# Tuning a minibinder against CsoR

The target is the copper-sensing transcriptional repressor CsoR from the Cyanobacteriota/Melainabacteria group.

Target sequence: MPITDDSKEKLKLRLSKAIGHLNSVYRMVDEKRYCMDVLHQLKAVQAALDKTAEVMLKQHLETCVVDAIQKQDSARVIEELMQVFRKAPELYVPDVDSIELDLTTPAKKECCH

Starting binder, the first reference: SEEEEKKNLKELIKEIIQVTKLLREMPEDEEIHSEIRDKLNEAAKAYKEGKIDKEEYIKLLIKVLREIKEMIKKALQ

Modelled complex:
């Protein structure tokens, strides 16, 4: 089902903020900023994109599942749910907390080049 | 009532999202997907046979999704 006009504008705002933030991260890399500061900002961008994907899924379910229930089409409800459940690994980026780098170097100044 | 139905539909969507988040953390598993479909079909059967009305069907779906969520949490242990 297509994204509604209200949902479209809310999603575009979230995406615009994430794009601006990612551009700032790009500039930090170009300026050779400290790796851990850059990584912290990059992690924040990933979290913002994860939240945006959650909002998109919520909006999709609210339009598709509610419509099927209002039409009393229980077979359609099941098929819409199973489509989402089967694709769940593809719908979200990995949790950034699960991708943390293992920093074993005792001196922090040696992290970036 | 219309307000109660809107409340229950919002709760249903919340439960669907929570199940989806848990399934993100699993390898694809046809046994789990088949069990989920079976539970959903069982709830739909009661509705199709006229044993429950639409409002009761929505509440049953919420209950079933909570059971599915617990099943997935156990599988992730």
């Amino acid at each position: 089902m297509p994204i509604t006009d209200d949902s479209k504008e809310k999603l575009k705002l979230r995406l615009s903020k994430a794009i601006g933030h990612l551009n700032s991260v790009y500039r930090m890399v170009d300026e050779k900023r400290y790796c851990m500061d850059v990584l912290h900002q990059l992690k924040a961008v990933q979290a913002a994109l994860d939240k945006t994907a959650e909002v998109m899924l919520k909006q999709h379910l609210e339009t598709c599942v509610v419509d099927a229930i209002q039409k009393q089409d229980s077979a359609r409800v099941i098929e819409e749910l199973m489509q989402v459940f089967r694709k769940a690994p593809e719908l979200y980026v990995p949790d950034v907390d699960s991708i943390e780098l293992d920093l074993t170097t005792p001196a922090k100044k040696e992290c970036c080049h | 009532s219309e307000e109660e139905e809107k409340k229950n539909l919002k709760e249903l969507i919340k439960e669907i999202i929570q199940v989806t988040k848990l399934l993100r953390e699993m390898p694809e598993d046809e046994e789990i997907h088949s069990e989920i479909r079976d539970k959903l079909n069982e709830a739909a059967k009661a509705y199709k046979e006229g044993k429950i009305d639409k409002e009761e069907y929505i509440k049953l779906l919420i209950k079933v999704l909570r059971e599915i969520k617990e099943m997935i949490k156990k599988a992730l242990q």

All structures here are computed models, and the outcomes drawn from them are predictions rather than measurements.

## 1. K21M/L40F/N41E

Q: How does K21M/L40F/N41E compare with the starting binder?

A: It scores below the start, which remains the reference. In binder helix 1, Lys21 forms a salt bridge with target Glu54 and rests against Tyr92, whereas uncharged Met21 meets only target Val93. In helix 2, Phe40 keeps leucine's partners, target Ile78 and Leu81, and Glu41 leans on that same isoleucine. The binder shifts, and its Ile13, Ile16 and Ile17 each lose a contact, so a loosened helix 1 may be the cost.

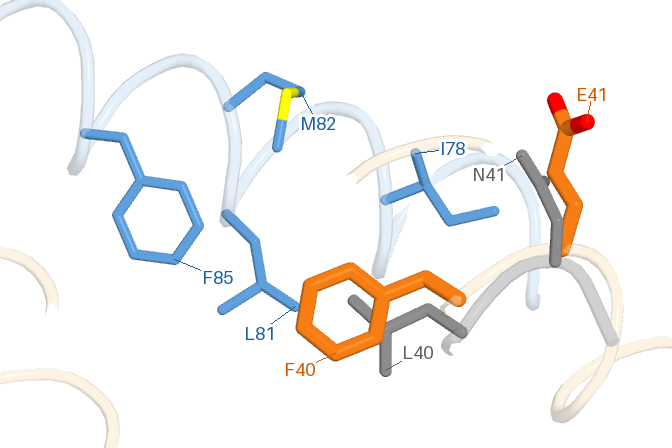
L40F and N41E beside target Ile78, Leu81, Met82 and Phe85, with old side chains gray, new ones orange and target residues blue. Each close-up shows one of several predicted models, with close polar atoms joined by dashes; only those that persist from model to model count as bonds in the text.

## 2. L12F/K21N/Y47L

Q: What happens with L12F/K21N/Y47L?

A: This mutant scores above the reference and replaces it, carrying all three substitutions forward. In binder helix 1, Leu12 only grazes the target, but Phe12 reaches target Val65, Ile69 and Leu81. Binder Asn21 trades the salt bridge for contact with target Val93, and binder Leu47 settles against target Gln72. A larger ring filling a hydrophobic patch plausibly explains the gain, though no substitution is tested alone.

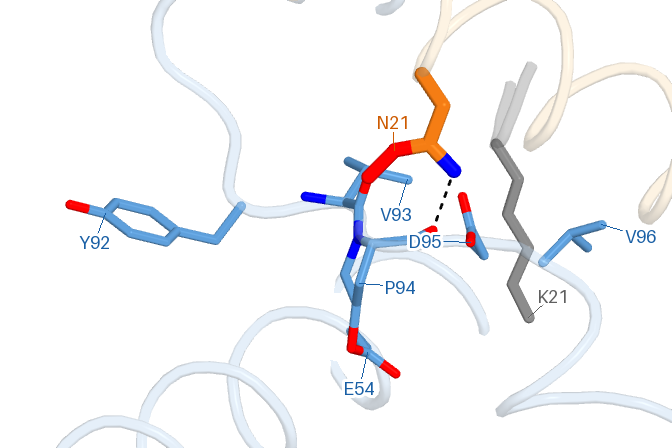
K21N with target Glu54 and the stretch from Tyr92 to Val96.

## 3. I13Q/L23A/E30D

Q: Where does I13Q/L23A/E30D land?

A: It scores far below the reference and is dropped. Binder Ile13 lies against target Leu61 and Glu62, while polar Gln13 meets target Val66 instead. Shortening binder Leu23 to alanine nearly removes its contact with target Phe85, and binder Asp30, one carbon shorter than glutamate, loses the salt bridge to target Arg86. Any of these losses could contribute.

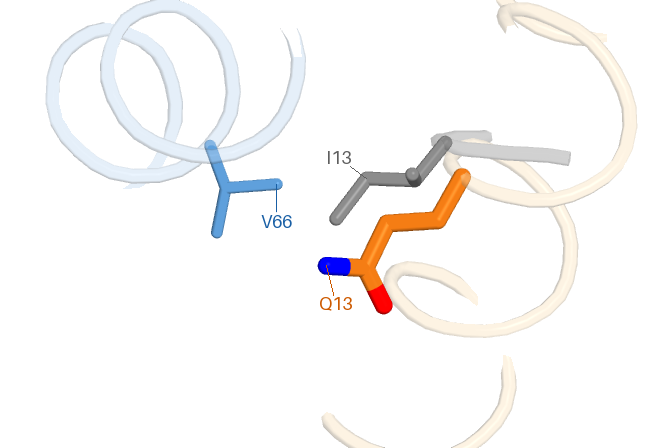
I13Q near target Val66, with the old binder laid onto the new pose.

## 4. I17W/T20S

Q: How does the helix 1 pair I17W/T20S fare?

A: The pair scores below the reference and is not kept. Binder Trp17 contacts target Glu54 and Leu57 in place of Leu61 and Val96. Binder Thr20 fits against target Val84, Ala88 and Val93, but serine, lacking its methyl group, only skims the surface. The added bulk at one site apparently fails to repay the packing given up.

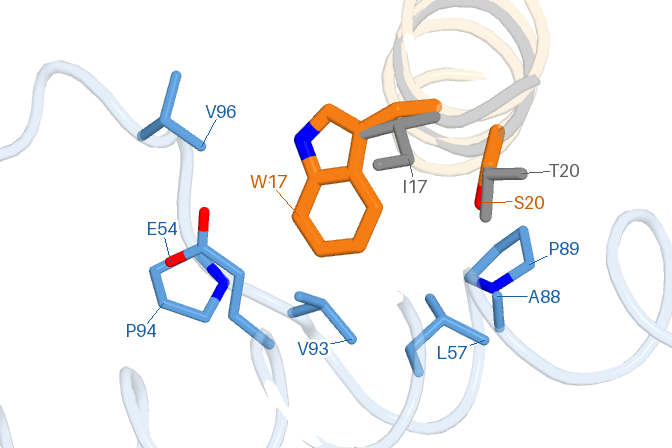
I17W and T20S among target Glu54, Leu57, Ala88, Pro89, Val93 and Val96.

## 5. Q18E/V19L/L47F

Q: What is the effect of Q18E/V19L/L47F?

A: The reference stays, as the mutant scores far below it. Binder Leu19 and Phe47 keep their respective target partners, Phe85 and Gln72, and binder Glu18 makes no lasting contact. Elsewhere, binder Glu5 loses its hydrogen bond to target Gln70, and binder Thr20 and Lys54 each lose a packing partner. The larger side chains may disturb the fit, but the local contacts do not explain so large a drop.

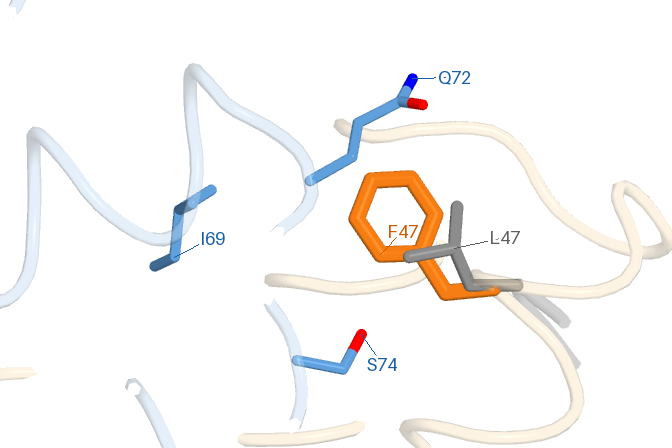
L47F beside target Ile69, Gln72 and Ser74.

## 6. K10L/I17A/R24L

Q: How does helix 1 respond to K10L/I17A/R24L?

A: The mutant scores far below the reference and is discarded. It cannot be placed reliably on the target, so only the old contacts are known. Binder Lys10 lies against target Leu101, binder Ile17 against target Leu61 and Val96, and binder Arg24 hydrogen-bonds to the target backbone at Leu91 and Val93. A leucine side chain cannot make those bonds and alanine covers little surface, which may account for the result.

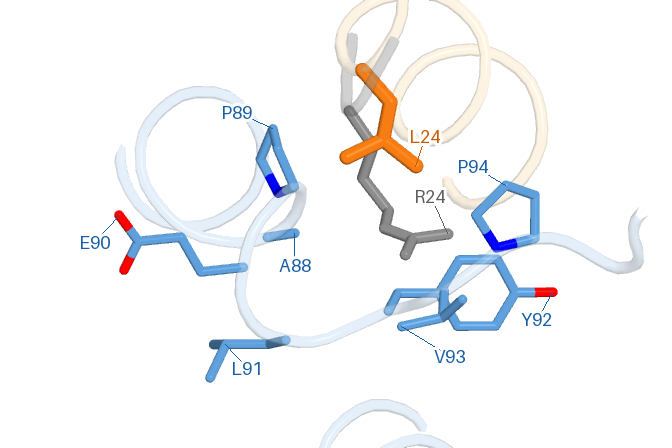
R24L alongside the target segment from Ala88 to Pro94.

## 7. L9I/L23Q/R37D

Q: What comes of L9I/L23Q/R37D?

A: Scoring far below the reference, it is set aside, and its modeled position is too uncertain to yield contacts. In the reference, binder Leu9, Leu23 and Arg37 touch target Ile69, Phe85 and Met82, respectively. Aspartate removes a positive charge near target Arg86, but also arginine's long aliphatic stem. Both it and glutamine probably make poor partners for these nonpolar surfaces.

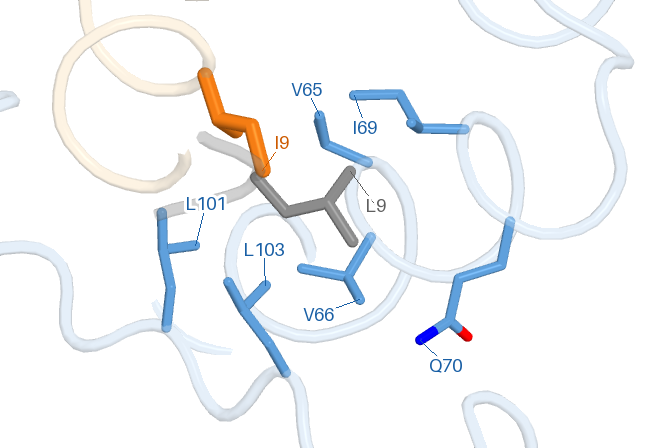
L9I among target Val65, Val66, Ile69, Gln70, Leu101 and Leu103.

## 8. I13M/I17Y/K48Y

Q: Does I13M/I17Y/K48Y score above or below the reference?

A: Below, so the reference is unchanged. Binder Met13 retains target Leu61 and Glu62, and binder Tyr17 adds target Val93 and Pro94 to isoleucine's partners. Binder Tyr48 finds no steady partner where lysine brushed target Ser74. The contacts offer no clear reason for the decline, and touching more residues evidently does not guarantee a gain.

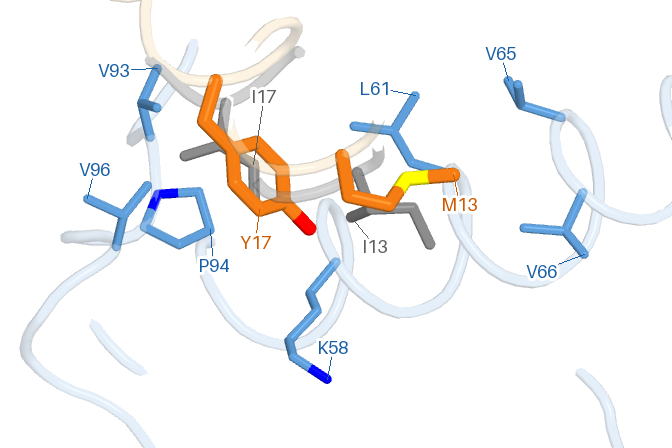
I17Y and I13M with target Lys58, Leu61, Val65, Val93, Pro94 and Val96.

## 9. E30I/R37L

Q: What does E30I/R37L do in helix 2?

A: It scores far below the reference and goes no further. No dependable binding arrangement emerges. Binder Ile30 cannot keep glutamate's salt bridge with target Arg86, while binder Leu37 replaces an arginine that lies on target Met82 but close to the like-charged Arg86. Any relief from repulsion seems too small to offset what is lost.

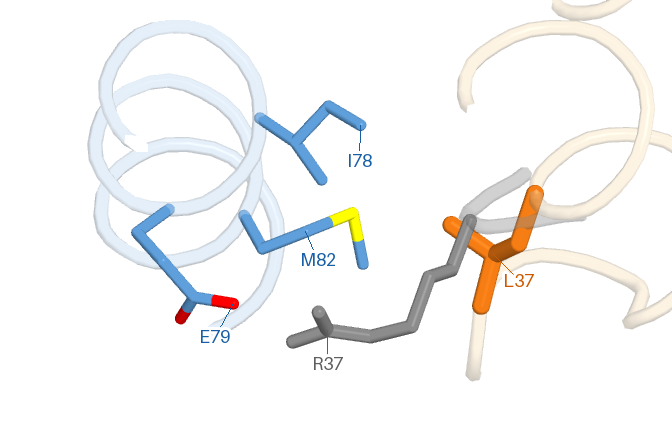
R37L near target Ile78, Glu79 and Met82, with the mutant laid onto the earlier design's pose.

## 10. H33Y/K48E

Q: How does another helix 2 pair, H33Y/K48E, compare?

A: It scores above the reference, and both substitutions pass into the new one. Binder His33 contacts only target Arg86, whereas Tyr33 spans target Met82, Phe85 and Arg86. Binder Glu48 hydrogen-bonds to target Ser74, which lysine hardly reached. The broader aromatic face and the carboxylate acceptor both look suited to their sites, though their shares of the gain cannot be separated.

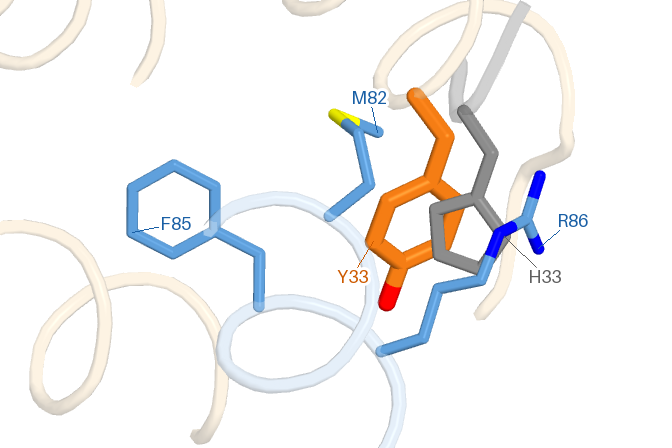
H33Y beside target Met82, Phe85 and Arg86.

## 11. V19I/L40F/L61A

Q: What is the outcome for V19I/L40F/L61A?

A: This mutant scores below the reference and is left behind. Binder Ile19 still meets target Phe85, which binder Phe40 now also reaches. In binder helix 3, Ala61 gives up leucine's faint contact with target Ile69 and Val77. Binder Leu9 and Ile17 each lose a hydrophobic partner and Glu48 loses its hydrogen bond, so scattered losses may outweigh the new packing.

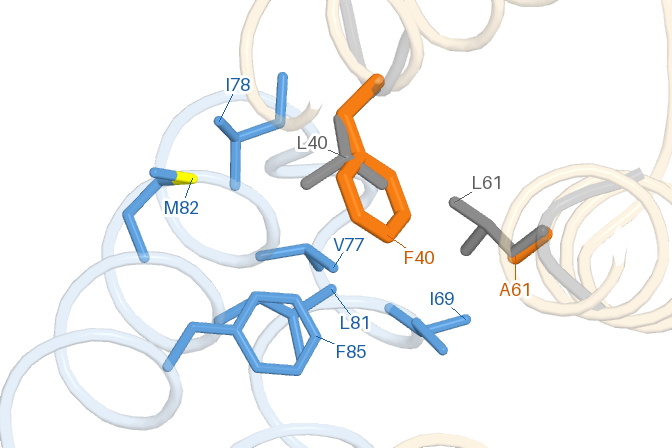
L40F and L61A with target Ile69, Val77, Ile78, Leu81 and Phe85.

## 12. I16Y/K54E/Y57F

Q: Where does I16Y/K54E/Y57F stand?

A: It scores far below the reference, which is retained. Binder Ile16 sits among target Leu61, Leu81 and Phe85. Tyrosine keeps these, adds target Val84 and bonds to the Leu81 backbone. Binder Glu54 hydrogen-bonds to target Gln72 instead of Gln70, and binder Phe57 meets target Ile69. However, the binder moves, and its Leu9 and Phe12 leave target Ile69. Tyrosine may be too large to fit without displacing the helix.

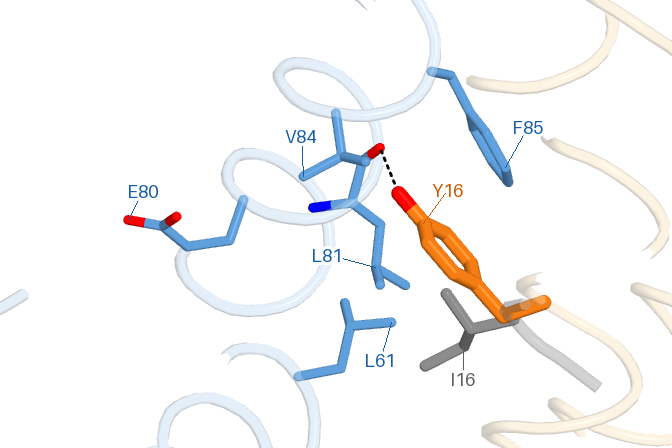
I16Y among target Leu61, Glu80, Leu81, Val84 and Phe85.

## 13. Q18N/V19W/L40Y

Q: How does Q18N/V19W/L40Y perform?

A: The mutant scores far below the reference and is not adopted. Binder Trp19 contacts target Met82 rather than Phe85, and binder Tyr40 leaves target Leu81 for Ser74 and Ala75 while keeping Ile78. Binder Asn18 has no stable partner. The binder shifts, and its Phe12 and Ile16 also lose target Leu81, suggesting that the two large rings crowd the hydrophobic center.

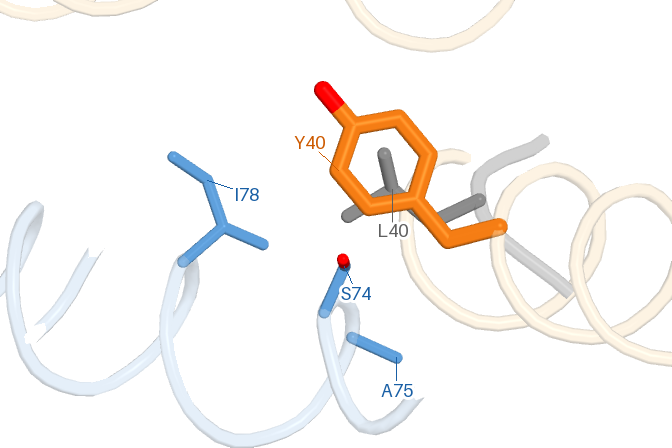
L40Y near target Ser74, Ala75 and Ile78, with the old binder laid onto the new pose.

## 14. E25I/L40F

Q: What follows from E25I/L40F?

A: It scores about level with the reference, so neither substitution is kept. Binder Ile25 packs against target Ile99, which glutamate only grazed, and binder Phe40 adds target Phe85 to Ile78 and Leu81. The extra contacts bring no clear benefit. Phenylalanine seems tolerable here, so the declines in mutants 1 and 11 cannot simply be blamed on L40F.

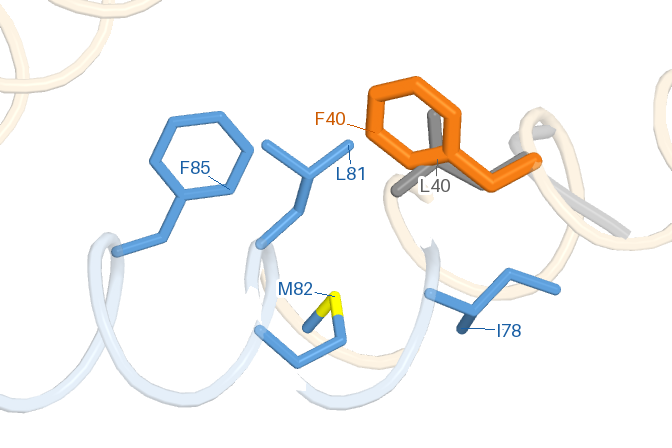
L40F beside target Ile78, Leu81, Met82 and Phe85.

## 15. I16T/Q18E/N21R

Q: How does I16T/Q18E/N21R measure up?

A: It scores below the reference, which stands. Smaller, more polar binder Thr16 keeps target Leu61 and Phe85 but loses Leu81, and binder Glu18 again has no steady contact. By now binder Asn21 hydrogen-bonds to target Glu54, Tyr92 and Ser98, and arginine exchanges that network for a salt bridge to Glu54. The charge pair may not compensate for the lost bonds and thinner packing.

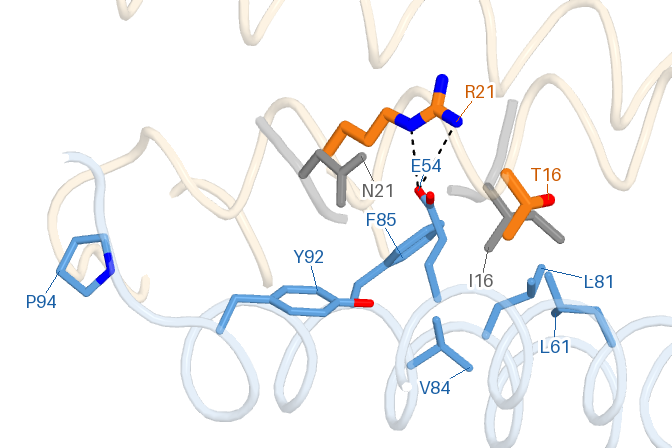
I16T and N21R with target Glu54, Leu61, Leu81, Phe85 and Tyr92.

## 16. K54Q/L61D/L65Y

Q: What happens when helix 3 carries K54Q/L61D/L65Y?

A: The mutant scores far below the reference and is dropped. Binder Gln54 loses lysine's hydrogen bond to target Gln70 and most of its packing. Binder Asp61 and Tyr65 both bond to target Ser74, with position 65 leaving target Phe85. The binder is repositioned, and its Phe12 loses target Val65 and Leu81. Polar groups replacing two leucines may upset the helical bundle as well as the interface.

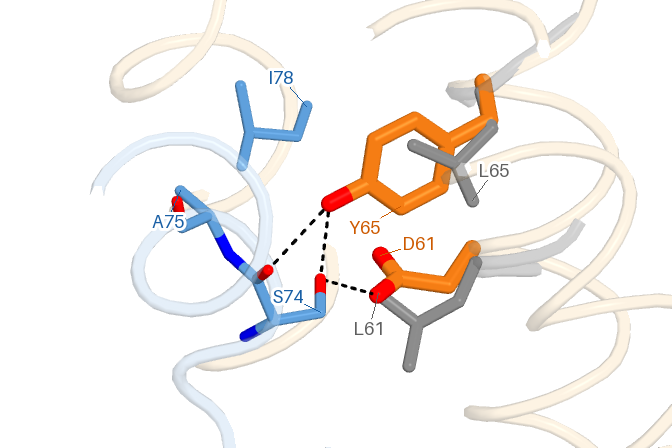
L65Y and L61D near target Ser74, Ala75 and Ile78, with the old binder laid onto the new pose.

## 17. R24W/R37M/I58V

Q: What does R24W/R37M/I58V yield?

A: A mutant that scores far below the reference and is not carried on. Binder Met37 keeps target Ile78 and Met82, and binder Val58 keeps target Ile69. Binder Trp24, however, holds no steady contact, whereas arginine bonds to the backbone of target Pro89 and lies along Val93 and Pro94. Losing that arginine is the likeliest cause, consistent with mutant 6, although neither mutant isolates it.

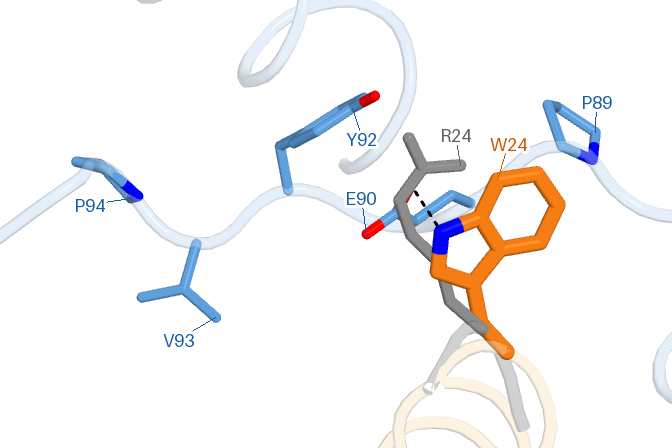
R24W with target Pro89, Glu90, Tyr92, Val93 and Pro94.

## 18. A44K/K54G

Q: How does A44K/K54G turn out?

A: It scores below the reference, which remains in place. Binder Lys44 reaches target Ser74, Ala75 and Ile78, where alanine made little contact. Binder Gly54 forfeits lysine's packing against target Ile69 and Gln72 and its hydrogen bond to Gln70. Those losses, perhaps with glycine's tendency to weaken helices, appear to outweigh the added reach.

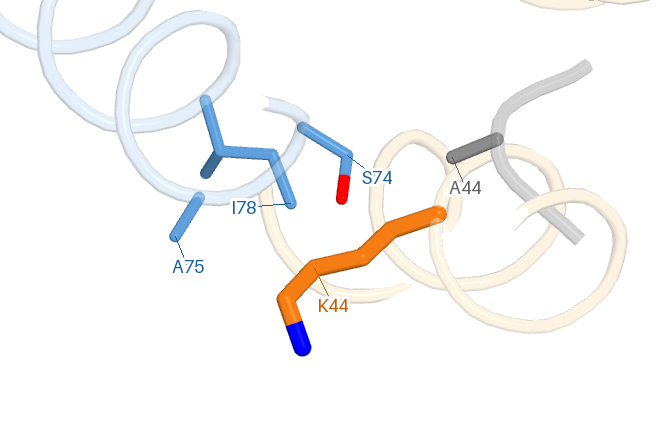
A44K beside target Ser74, Ala75 and Ile78.

## What CsoR wants from a binder

The best design is mutant 10, which carries L12F/K21N/H33Y/Y47L/K48E. It scores far above the start, and its interface is predicted with confidence.

Final sequence: SEEEEKKNLKEFIKEIIQVTNLLREMPEDEEIYSEIRDKLNEAAKALEEGKIDKEEYIKLLIKVLREIKEMIKKALQ

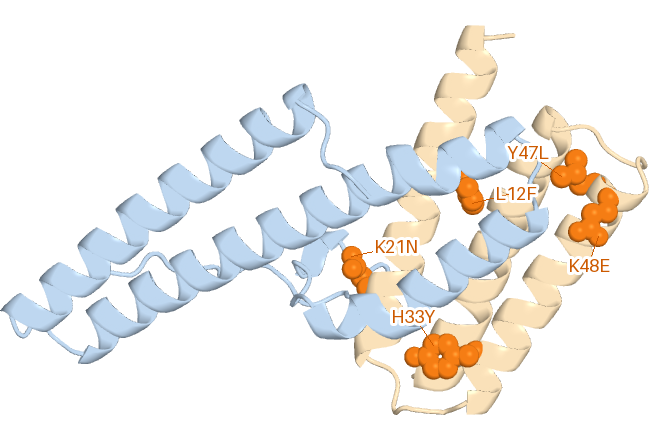
The final complex, with the target pale blue, the binder pale orange and side chains that differ from the start as orange spheres.

The predictions favor a closely fitted hydrophobic face over target Leu61, Val65, Ile69, Ile78, Leu81, Met82 and Phe85. On the binder, that means aromatic rings at 12 and 33, with medium-sized aliphatic side chains at 9, 13, 16, 17, 19, 23, 36, 40, 58 and 65. Position 40 also appears to accept phenylalanine.

Around this face, they favor polar side chains with specific partners. Binder Asn21 bonds to target Glu54, Tyr92 and Ser98, and binder Arg24 to the target backbone. Binder Glu30 pairs with target Arg86, binder Glu48 with target Ser74, and binder Glu5 and Lys54 with target Gln70. A long side chain at binder position 37 covers target Ile78 and Met82.

Because the substitutions come in groups, each positional preference is an inference. The models generally disfavor mutants that shrink the hydrophobic face or make it polar, put large rings at binder positions 16, 17 or 19, or remove binder Arg24, Glu30 or Lys54. They also disfavor new contacts that come at the price of shifting the binder away from its established packing.